# Mutations of a nanobody against a RelE/ParE family toxin

The target is a type II toxin-antitoxin system RelE/ParE family toxin from Hyphomicrobiales bacterium, and the binder is a nanobody.

Target sequence: MKVVLHPGVRSDLESILEWLASERPAAIEPLLRHIDEAIARLSAWPGVAPPVEFGSDIRVVALTRHPYRIFYRVARDAIQILHIRHTSRAPWEGGR

Starting nanobody sequence: QVQLQESGGGLVQAGGSLRLSCAASGTISRSNIMGWYRQAPGKEREFVAAIRRLGSPDYADSVKGRFTISRDNAKNTVYLQMNSLKPEDTAVYYCAVGDGFGLRRLYEAYWGQGTQVTVSS

All structures and all changes in binding reported here are the predictions of a computational model; none has been observed in an experiment. Residues are numbered sequentially along each chain.

## Phenylalanine 101 to glutamate, with glutamate 108 to serine

The first mutant combines phenylalanine 101 to glutamate with glutamate 108 to serine, both in CDR3, and ranks far worse than the parent sequence, here the starting nanobody. In the parent, Phe101 lies against target residues Leu5, Val9, Leu13, Ile35, Asp36, Ile39 and Ile84, a mostly hydrophobic surface. Glu108 makes only slight contact with Val4, Leu5 and Arg10. The model finds no reliable placement for the mutant, so it has no new contacts to read. A charged side chain is probably a poor fit for the greasy surface around position 101, but the two mutations are not separated here. The parent is unchanged.

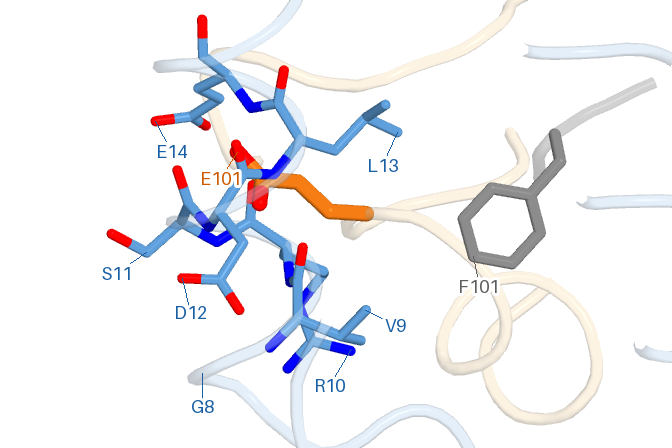
Close-up of phenylalanine 101 to glutamate, with the variant laid onto the earlier design's pose, showing target residues Gly8 to Glu14; the old side chain is gray, the new one orange and the target blue. These views use one predicted model apiece and draw its polar contacts as dashes; the text follows the consensus of the predictions, so the two can differ.

## Serine 31 to threonine

Serine 31 to threonine, in CDR1, leaves computed binding about level with the parent sequence. Ser31 rests on the target's Leu13, and Thr31 keeps that contact while also reaching Glu14. The threonine is only one methyl group larger, which may be why so little changes. The mutation is not carried forward.

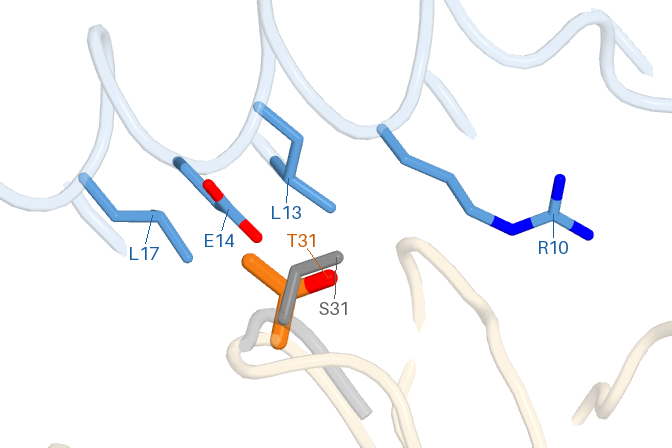
Close-up of serine 31 to threonine, with target residues Arg10, Leu13, Glu14 and Leu17.

## Aspartate 99 to serine

With aspartate 99 to serine, in CDR3, the mutant ranks about the same as its parent. Asp99 sits against the target's Arg10 and forms a salt bridge with it. Ser99 has no charge to offer but makes a hydrogen bond to the same arginine, and the binder's Ser29 gains a hydrogen bond to the target's Glu14. These polar contacts plausibly make up for the lost charge pair. The parent sequence stays as it was.

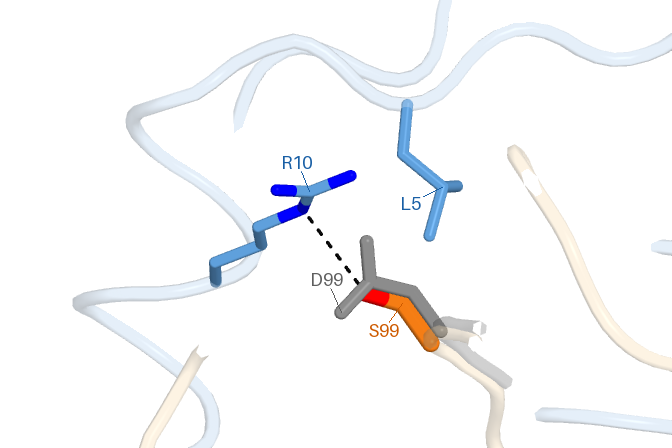
Close-up of aspartate 99 to serine, with target residues Leu5 and Arg10.

## Phenylalanine 101 to aspartate

Phenylalanine 101 to aspartate, made alone, sends computed binding far down. The parent's Phe101 covers Leu5, Val9, Leu13, Ile35, Asp36, Ile39 and Ile84 on the target, and the model cannot place the Asp101 mutant with any certainty. The likely reason is that a small, negatively charged side chain cannot replace an aromatic ring among hydrophobic residues, with the target's own Asp36 close by. This mutant shows that a change at position 101 is enough by itself to cause a large predicted loss. The mutation is dropped.

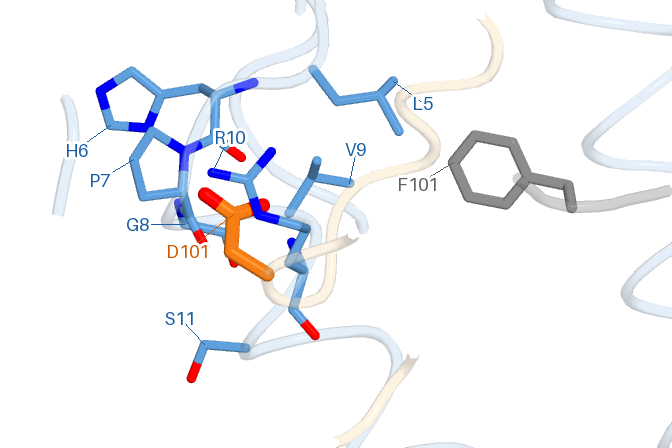
Close-up of phenylalanine 101 to aspartate, with the variant laid onto the earlier design's pose, showing target residues Leu5 to Ser11.

## Arginine 105 to threonine

Arginine 105 to threonine, also in CDR3, ranks worse than the parent sequence. Arg105 forms a salt bridge with Asp36, which lies on a target helix. Threonine carries no charge and cannot form that pair, which probably accounts for at least part of the loss. The mutant's predicted pose is too uncertain to show what Thr105 does instead. Arg105 is kept.

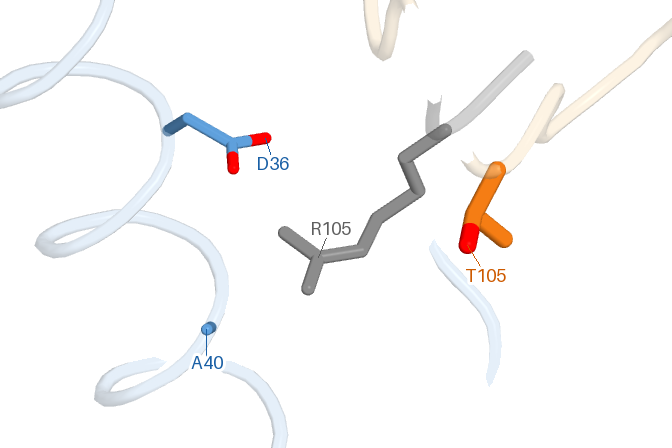
Close-up of arginine 105 to threonine, with the variant laid onto the earlier design's pose, showing target residues Asp36 and Ala40.

## Serine 29 to tyrosine, with arginine 52 to tryptophan

This mutant joins serine 29 to tyrosine in CDR1 with arginine 52 to tryptophan in CDR2, and its predicted affinity falls. Both original residues have only light contact with the target: Ser29 with Arg10 and Glu14, Arg52 with Leu13, Leu17 and Leu32. Neither replacement settles into a dependable position. Two bulky aromatic side chains may be hard to fit at once, though the result cannot be assigned to either one. The parent sequence remains in place.

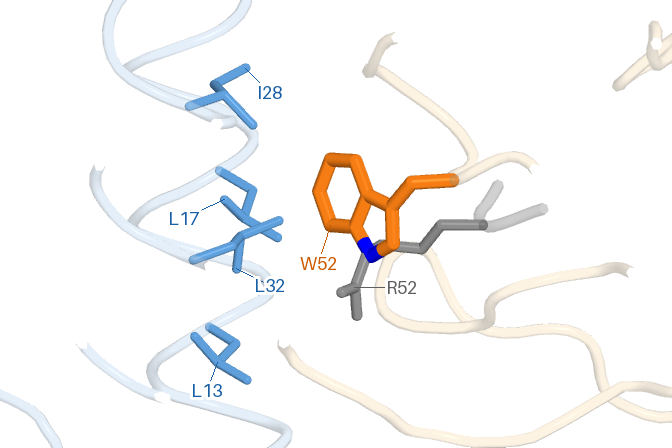
Close-up of arginine 52 to tryptophan, with target residues Leu13, Leu17, Ile28 and Leu32.

## Glutamate 108 to asparagine

Glutamate 108 to asparagine, in CDR3, ranks better, and the mutant becomes the new parent sequence. The contacts at the site do not explain the gain: Glu108 lightly meets Val4, Leu5 and Arg10, while Asn108 lightly meets only Leu5 and Arg10. Elsewhere, the binder's Arg30 gains a salt bridge with the target's Glu14. That added pairing of opposite charges may contribute, although it lies in CDR1, away from the mutated residue.

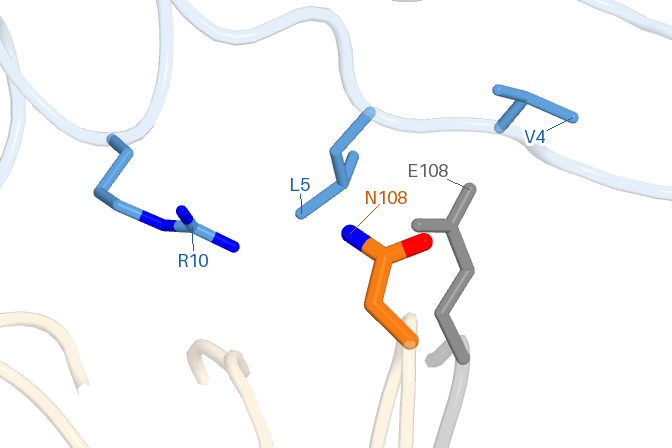
Close-up of glutamate 108 to asparagine, with target residues Val4, Leu5 and Arg10.

## Phenylalanine 101 to tyrosine

Phenylalanine 101 to tyrosine ranks far worse than the Asn108 parent. In that parent, Phe101 touches Leu5, Val9, Leu13, Leu32, Ile35, Asp36, Ile39 and Ile84. Tyrosine keeps the aromatic ring and adds a single hydroxyl group, yet the model no longer arrives at a trustworthy pose. A polar group brought in among so many hydrophobic neighbors is a plausible cause. Phe101 stays.

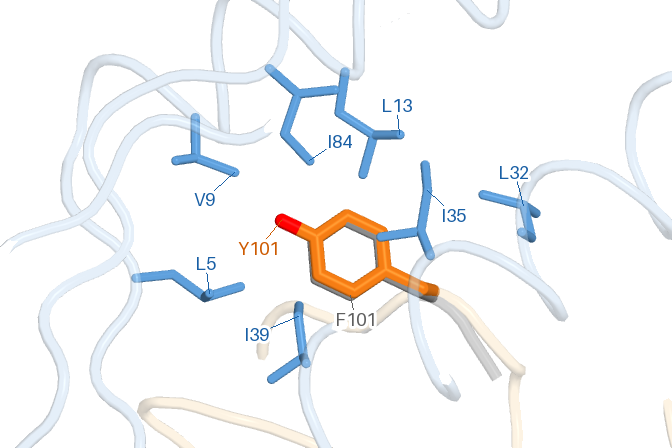
Close-up of phenylalanine 101 to tyrosine, with target residues Leu5, Val9, Leu13, Leu32, Ile35, Ile39 and Ile84.

## Phenylalanine 101 to valine

Phenylalanine 101 to valine lowers computed binding relative to the parent sequence. Val101 still meets Leu13, Leu32 and Ile35 but gives up Leu5, Val9, Asp36, Ile39 and Ile84. In CDR1, Arg30 loses its backbone hydrogen bond to the target's Glu14, and Ser31 loses its contacts with Leu13 and Glu14. Valine is hydrophobic but much smaller than phenylalanine, so it probably leaves part of the surface uncovered. The parent is retained.

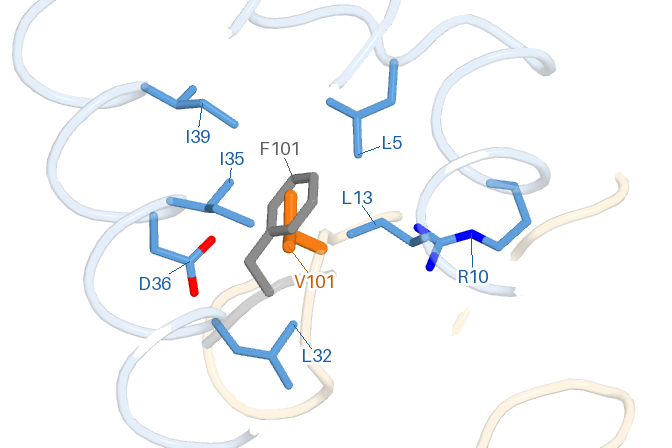
Close-up of phenylalanine 101 to valine, with target residues Leu5, Arg10, Leu13, Leu32, Ile35, Asp36 and Ile39.

## Phenylalanine 101 to leucine

Phenylalanine 101 to leucine causes a large drop in predicted affinity. Leucine is hydrophobic and larger than valine, but the model gives no reliable pose for it and so no contacts to compare with those of Phe101. The absence of an aromatic ring may matter. It does not explain why leucine ranks so far below the parent when the smaller valine shows a less severe loss, and the contacts leave that open. The mutation is not adopted.

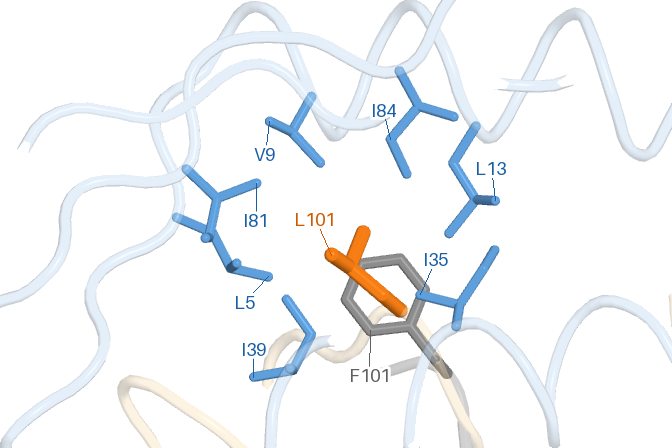
Close-up of phenylalanine 101 to leucine, with target residues Leu5, Val9, Leu13, Ile35, Ile39, Ile81 and Ile84.

## Tyrosine 107 to threonine

Tyrosine 107 to threonine, near the end of CDR3, ranks far worse than the parent sequence. Tyr107 lies against Val3 and Leu5, both on a target strand. The threonine mutant has no pose the model can support. Threonine is smaller and has no ring, so it likely cannot cover the two hydrophobic residues as tyrosine does. Tyr107 is kept.

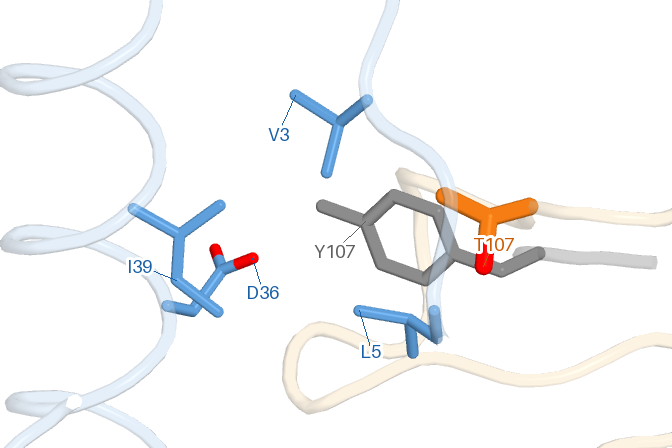
Close-up of tyrosine 107 to threonine, with target residues Val3, Leu5, Asp36 and Ile39.

## Serine 29 to leucine

Serine 29 to leucine, in CDR1, makes the nanobody rank worse. Ser29 sits against the target's Arg10, whereas Leu29 has no lasting contact with the target. Its neighbors suffer too: Arg30 loses the backbone hydrogen bond to Glu14, and Ser31 loses Leu13 and Glu14. A hydrophobic side chain probably suits this charged neighborhood less well than a small polar one. The parent sequence does not change.

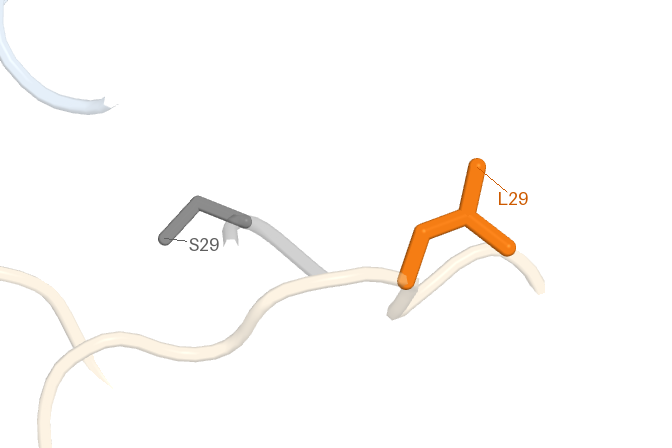
Close-up of serine 29 to leucine, with the old binder laid onto the new pose; no target residue is close enough to be drawn.

## Glycine 55 to valine

Glycine 55 to valine, in CDR2, raises computed binding by a large margin, and the mutant becomes the parent sequence. Gly55 has no steady contact with the target, while Val55 rests against Glu29 on a target helix. The adjacent Leu54 now meets Leu17 and Ala21, and Ser29 gains a hydrogen bond to Glu14. There is a cost, as Arg30 loses its backbone hydrogen bond, its packing and its salt bridge with Glu14. The gain plausibly comes from the side chain that glycine lacks, together with the new hydrophobic contacts of Leu54.

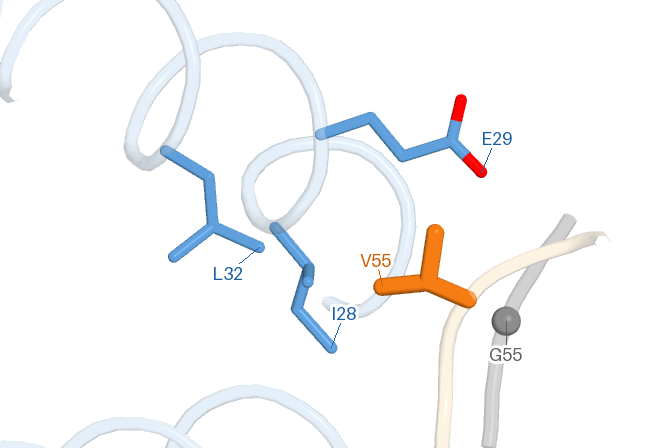
Close-up of glycine 55 to valine, with target residues Ile28, Glu29 and Leu32.

## Leucine 54 to tryptophan, with glycine 102 to glutamine

Leucine 54 to tryptophan in CDR2 and glycine 102 to glutamine in CDR3, made together, rank better than the Val55 parent, and both are carried forward. Trp54 keeps Leu17 and Ala21 and adds Glu18. Gly102 makes a backbone hydrogen bond to the target's Asp36; Gln102 instead lies against Arg33 and Asp36. Arg30 regains its backbone hydrogen bond and packing with Glu14, and Arg105 gains a salt bridge with Asp36. Both new side chains are larger and reach more of the target, a reasonable explanation for the gain, but their shares cannot be told apart.

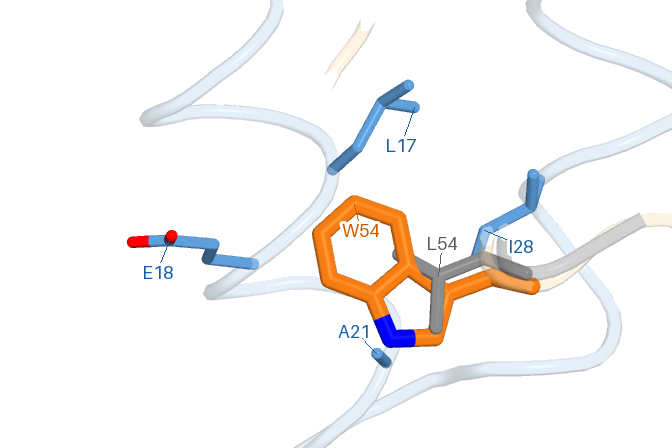
Close-up of leucine 54 to tryptophan, with target residues Leu17, Glu18, Ala21 and Ile28.

## Serine 56 to asparagine

Serine 56 to asparagine, in CDR2, produces essentially no change in rank. Ser56 only grazes the target's Glu29, and Asn56 does the same. One small polar side chain replaces another at the margin of the contact, so a flat result is unsurprising. Ser56 remains in the parent sequence.

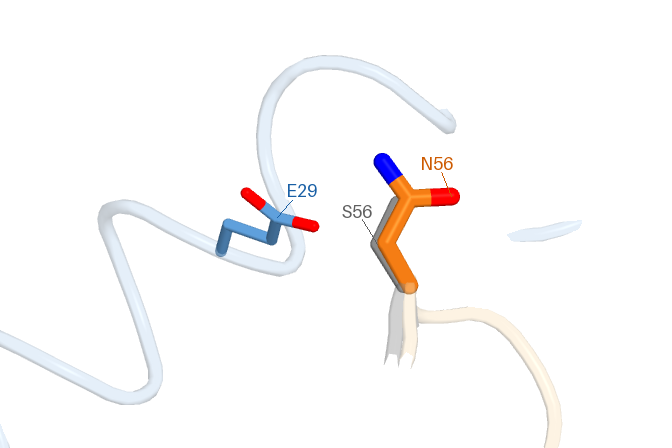
Close-up of serine 56 to asparagine, with target residue Glu29.

## Arginine 30 to glutamine

Arginine 30 to glutamine, in CDR1, also ranks about level with the parent sequence. Arg30 has a backbone hydrogen bond to Glu14, packs against that residue and forms a salt bridge with Glu18. Gln30 retains only a faint contact with Glu14. The contacts would suggest a loss, and they do not explain why none is predicted. The arginine is left in place.

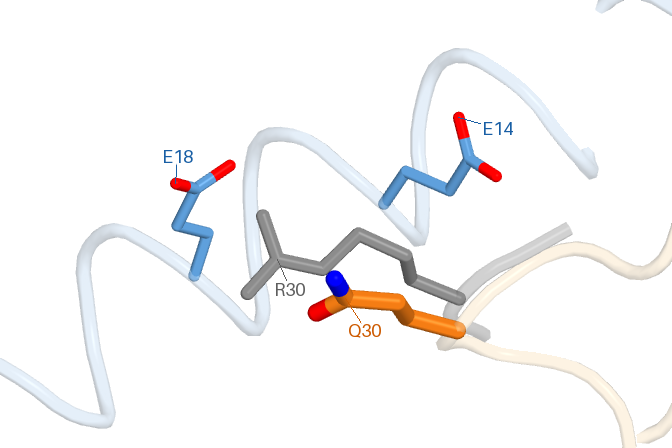
Close-up of arginine 30 to glutamine, with target residues Glu14 and Glu18.

## Aspartate 99 to glutamate

Aspartate 99 to glutamate, in CDR3, leaves predicted affinity about where it was. Asp99 has a salt bridge with the target's Arg10; Glu99 preserves it and also packs against the arginine, while Arg30 loses its packing on Glu14. The negative charge is the same in both residues, which fits the small effect. The parent sequence stands.

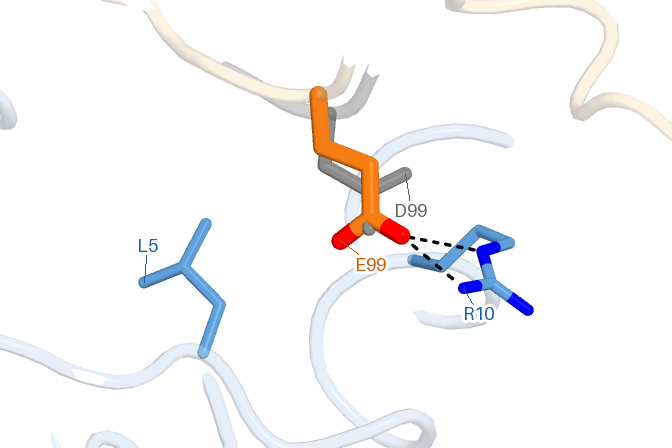
Close-up of aspartate 99 to glutamate, with target residues Leu5 and Arg10.

## The final sequence

The best-ranked sequence carries asparagine 108, valine 55, tryptophan 54 and glutamine 102, and it ranks far better than the starting nanobody.

Final nanobody sequence: QVQLQESGGGLVQAGGSLRLSCAASGTISRSNIMGWYRQAPGKEREFVAAIRRWVSPDYADSVKGRFTISRDNAKNTVYLQMNSLKPEDTAVYYCAVGDGFQLRRLYNAYWGQGTQVTVSS

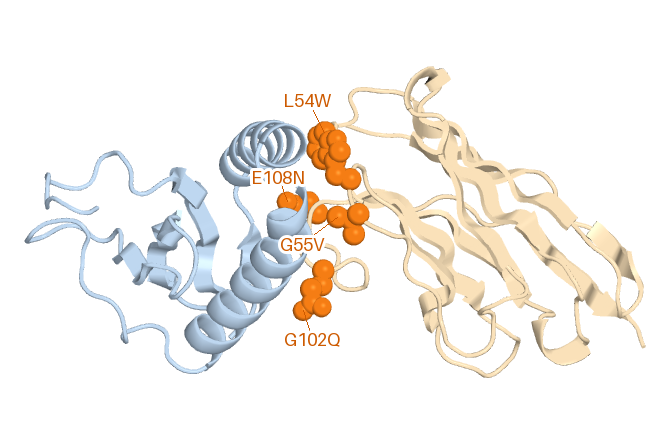
The whole final complex, with the target in pale blue, the binder in pale orange and the side chains that differ from the start as orange spheres.

## What this target wants from a binder

The predictions favor a nanobody that covers the target's hydrophobic patch with aromatic side chains and surrounds it with polar and charged partners.

Position 101 is the most demanding. Phenylalanine is favored there, against Leu5, Val9, Leu13, Leu32, Ile35, Ile39 and Ile84. Aspartate, tyrosine and leucine all rank far lower, and valine ranks lower too, so acidic, polar and smaller aliphatic replacements are best avoided. Position 107 favors tyrosine against Val3 and Leu5; threonine, the only alternative tried, is strongly disfavored.

Around this core, charge matters unevenly. Arginine at position 105 is favored opposite Asp36, and losing it for threonine is costly. Position 99 needs a polar partner for Arg10, but aspartate, glutamate and serine all serve about equally well. Arginine 30 faces Glu14 and Glu18, yet glutamine ranks about the same, so its salt bridge looks dispensable in the model.

In CDR2, a side chain at position 55 is strongly favored over none, with valine lying against Glu29. Tryptophan 54, over Leu17, Glu18 and Ala21, and glutamine 102, beside Arg33 and Asp36, are favored as a pair; which of them matters more is unknown. Asparagine is preferred to glutamate at position 108, where the final model shows its side chain hydrogen-bonded to the backbone of Leu5.

Position 29 favors a small polar residue: serine lies near Arg10 and Glu14, and leucine ranks lower. Tyrosine there also ranks lower, but only alongside tryptophan 52, so the evidence against either aromatic is weaker. Positions 31 and 56 tolerate the small polar changes tried, and offer little gain from them.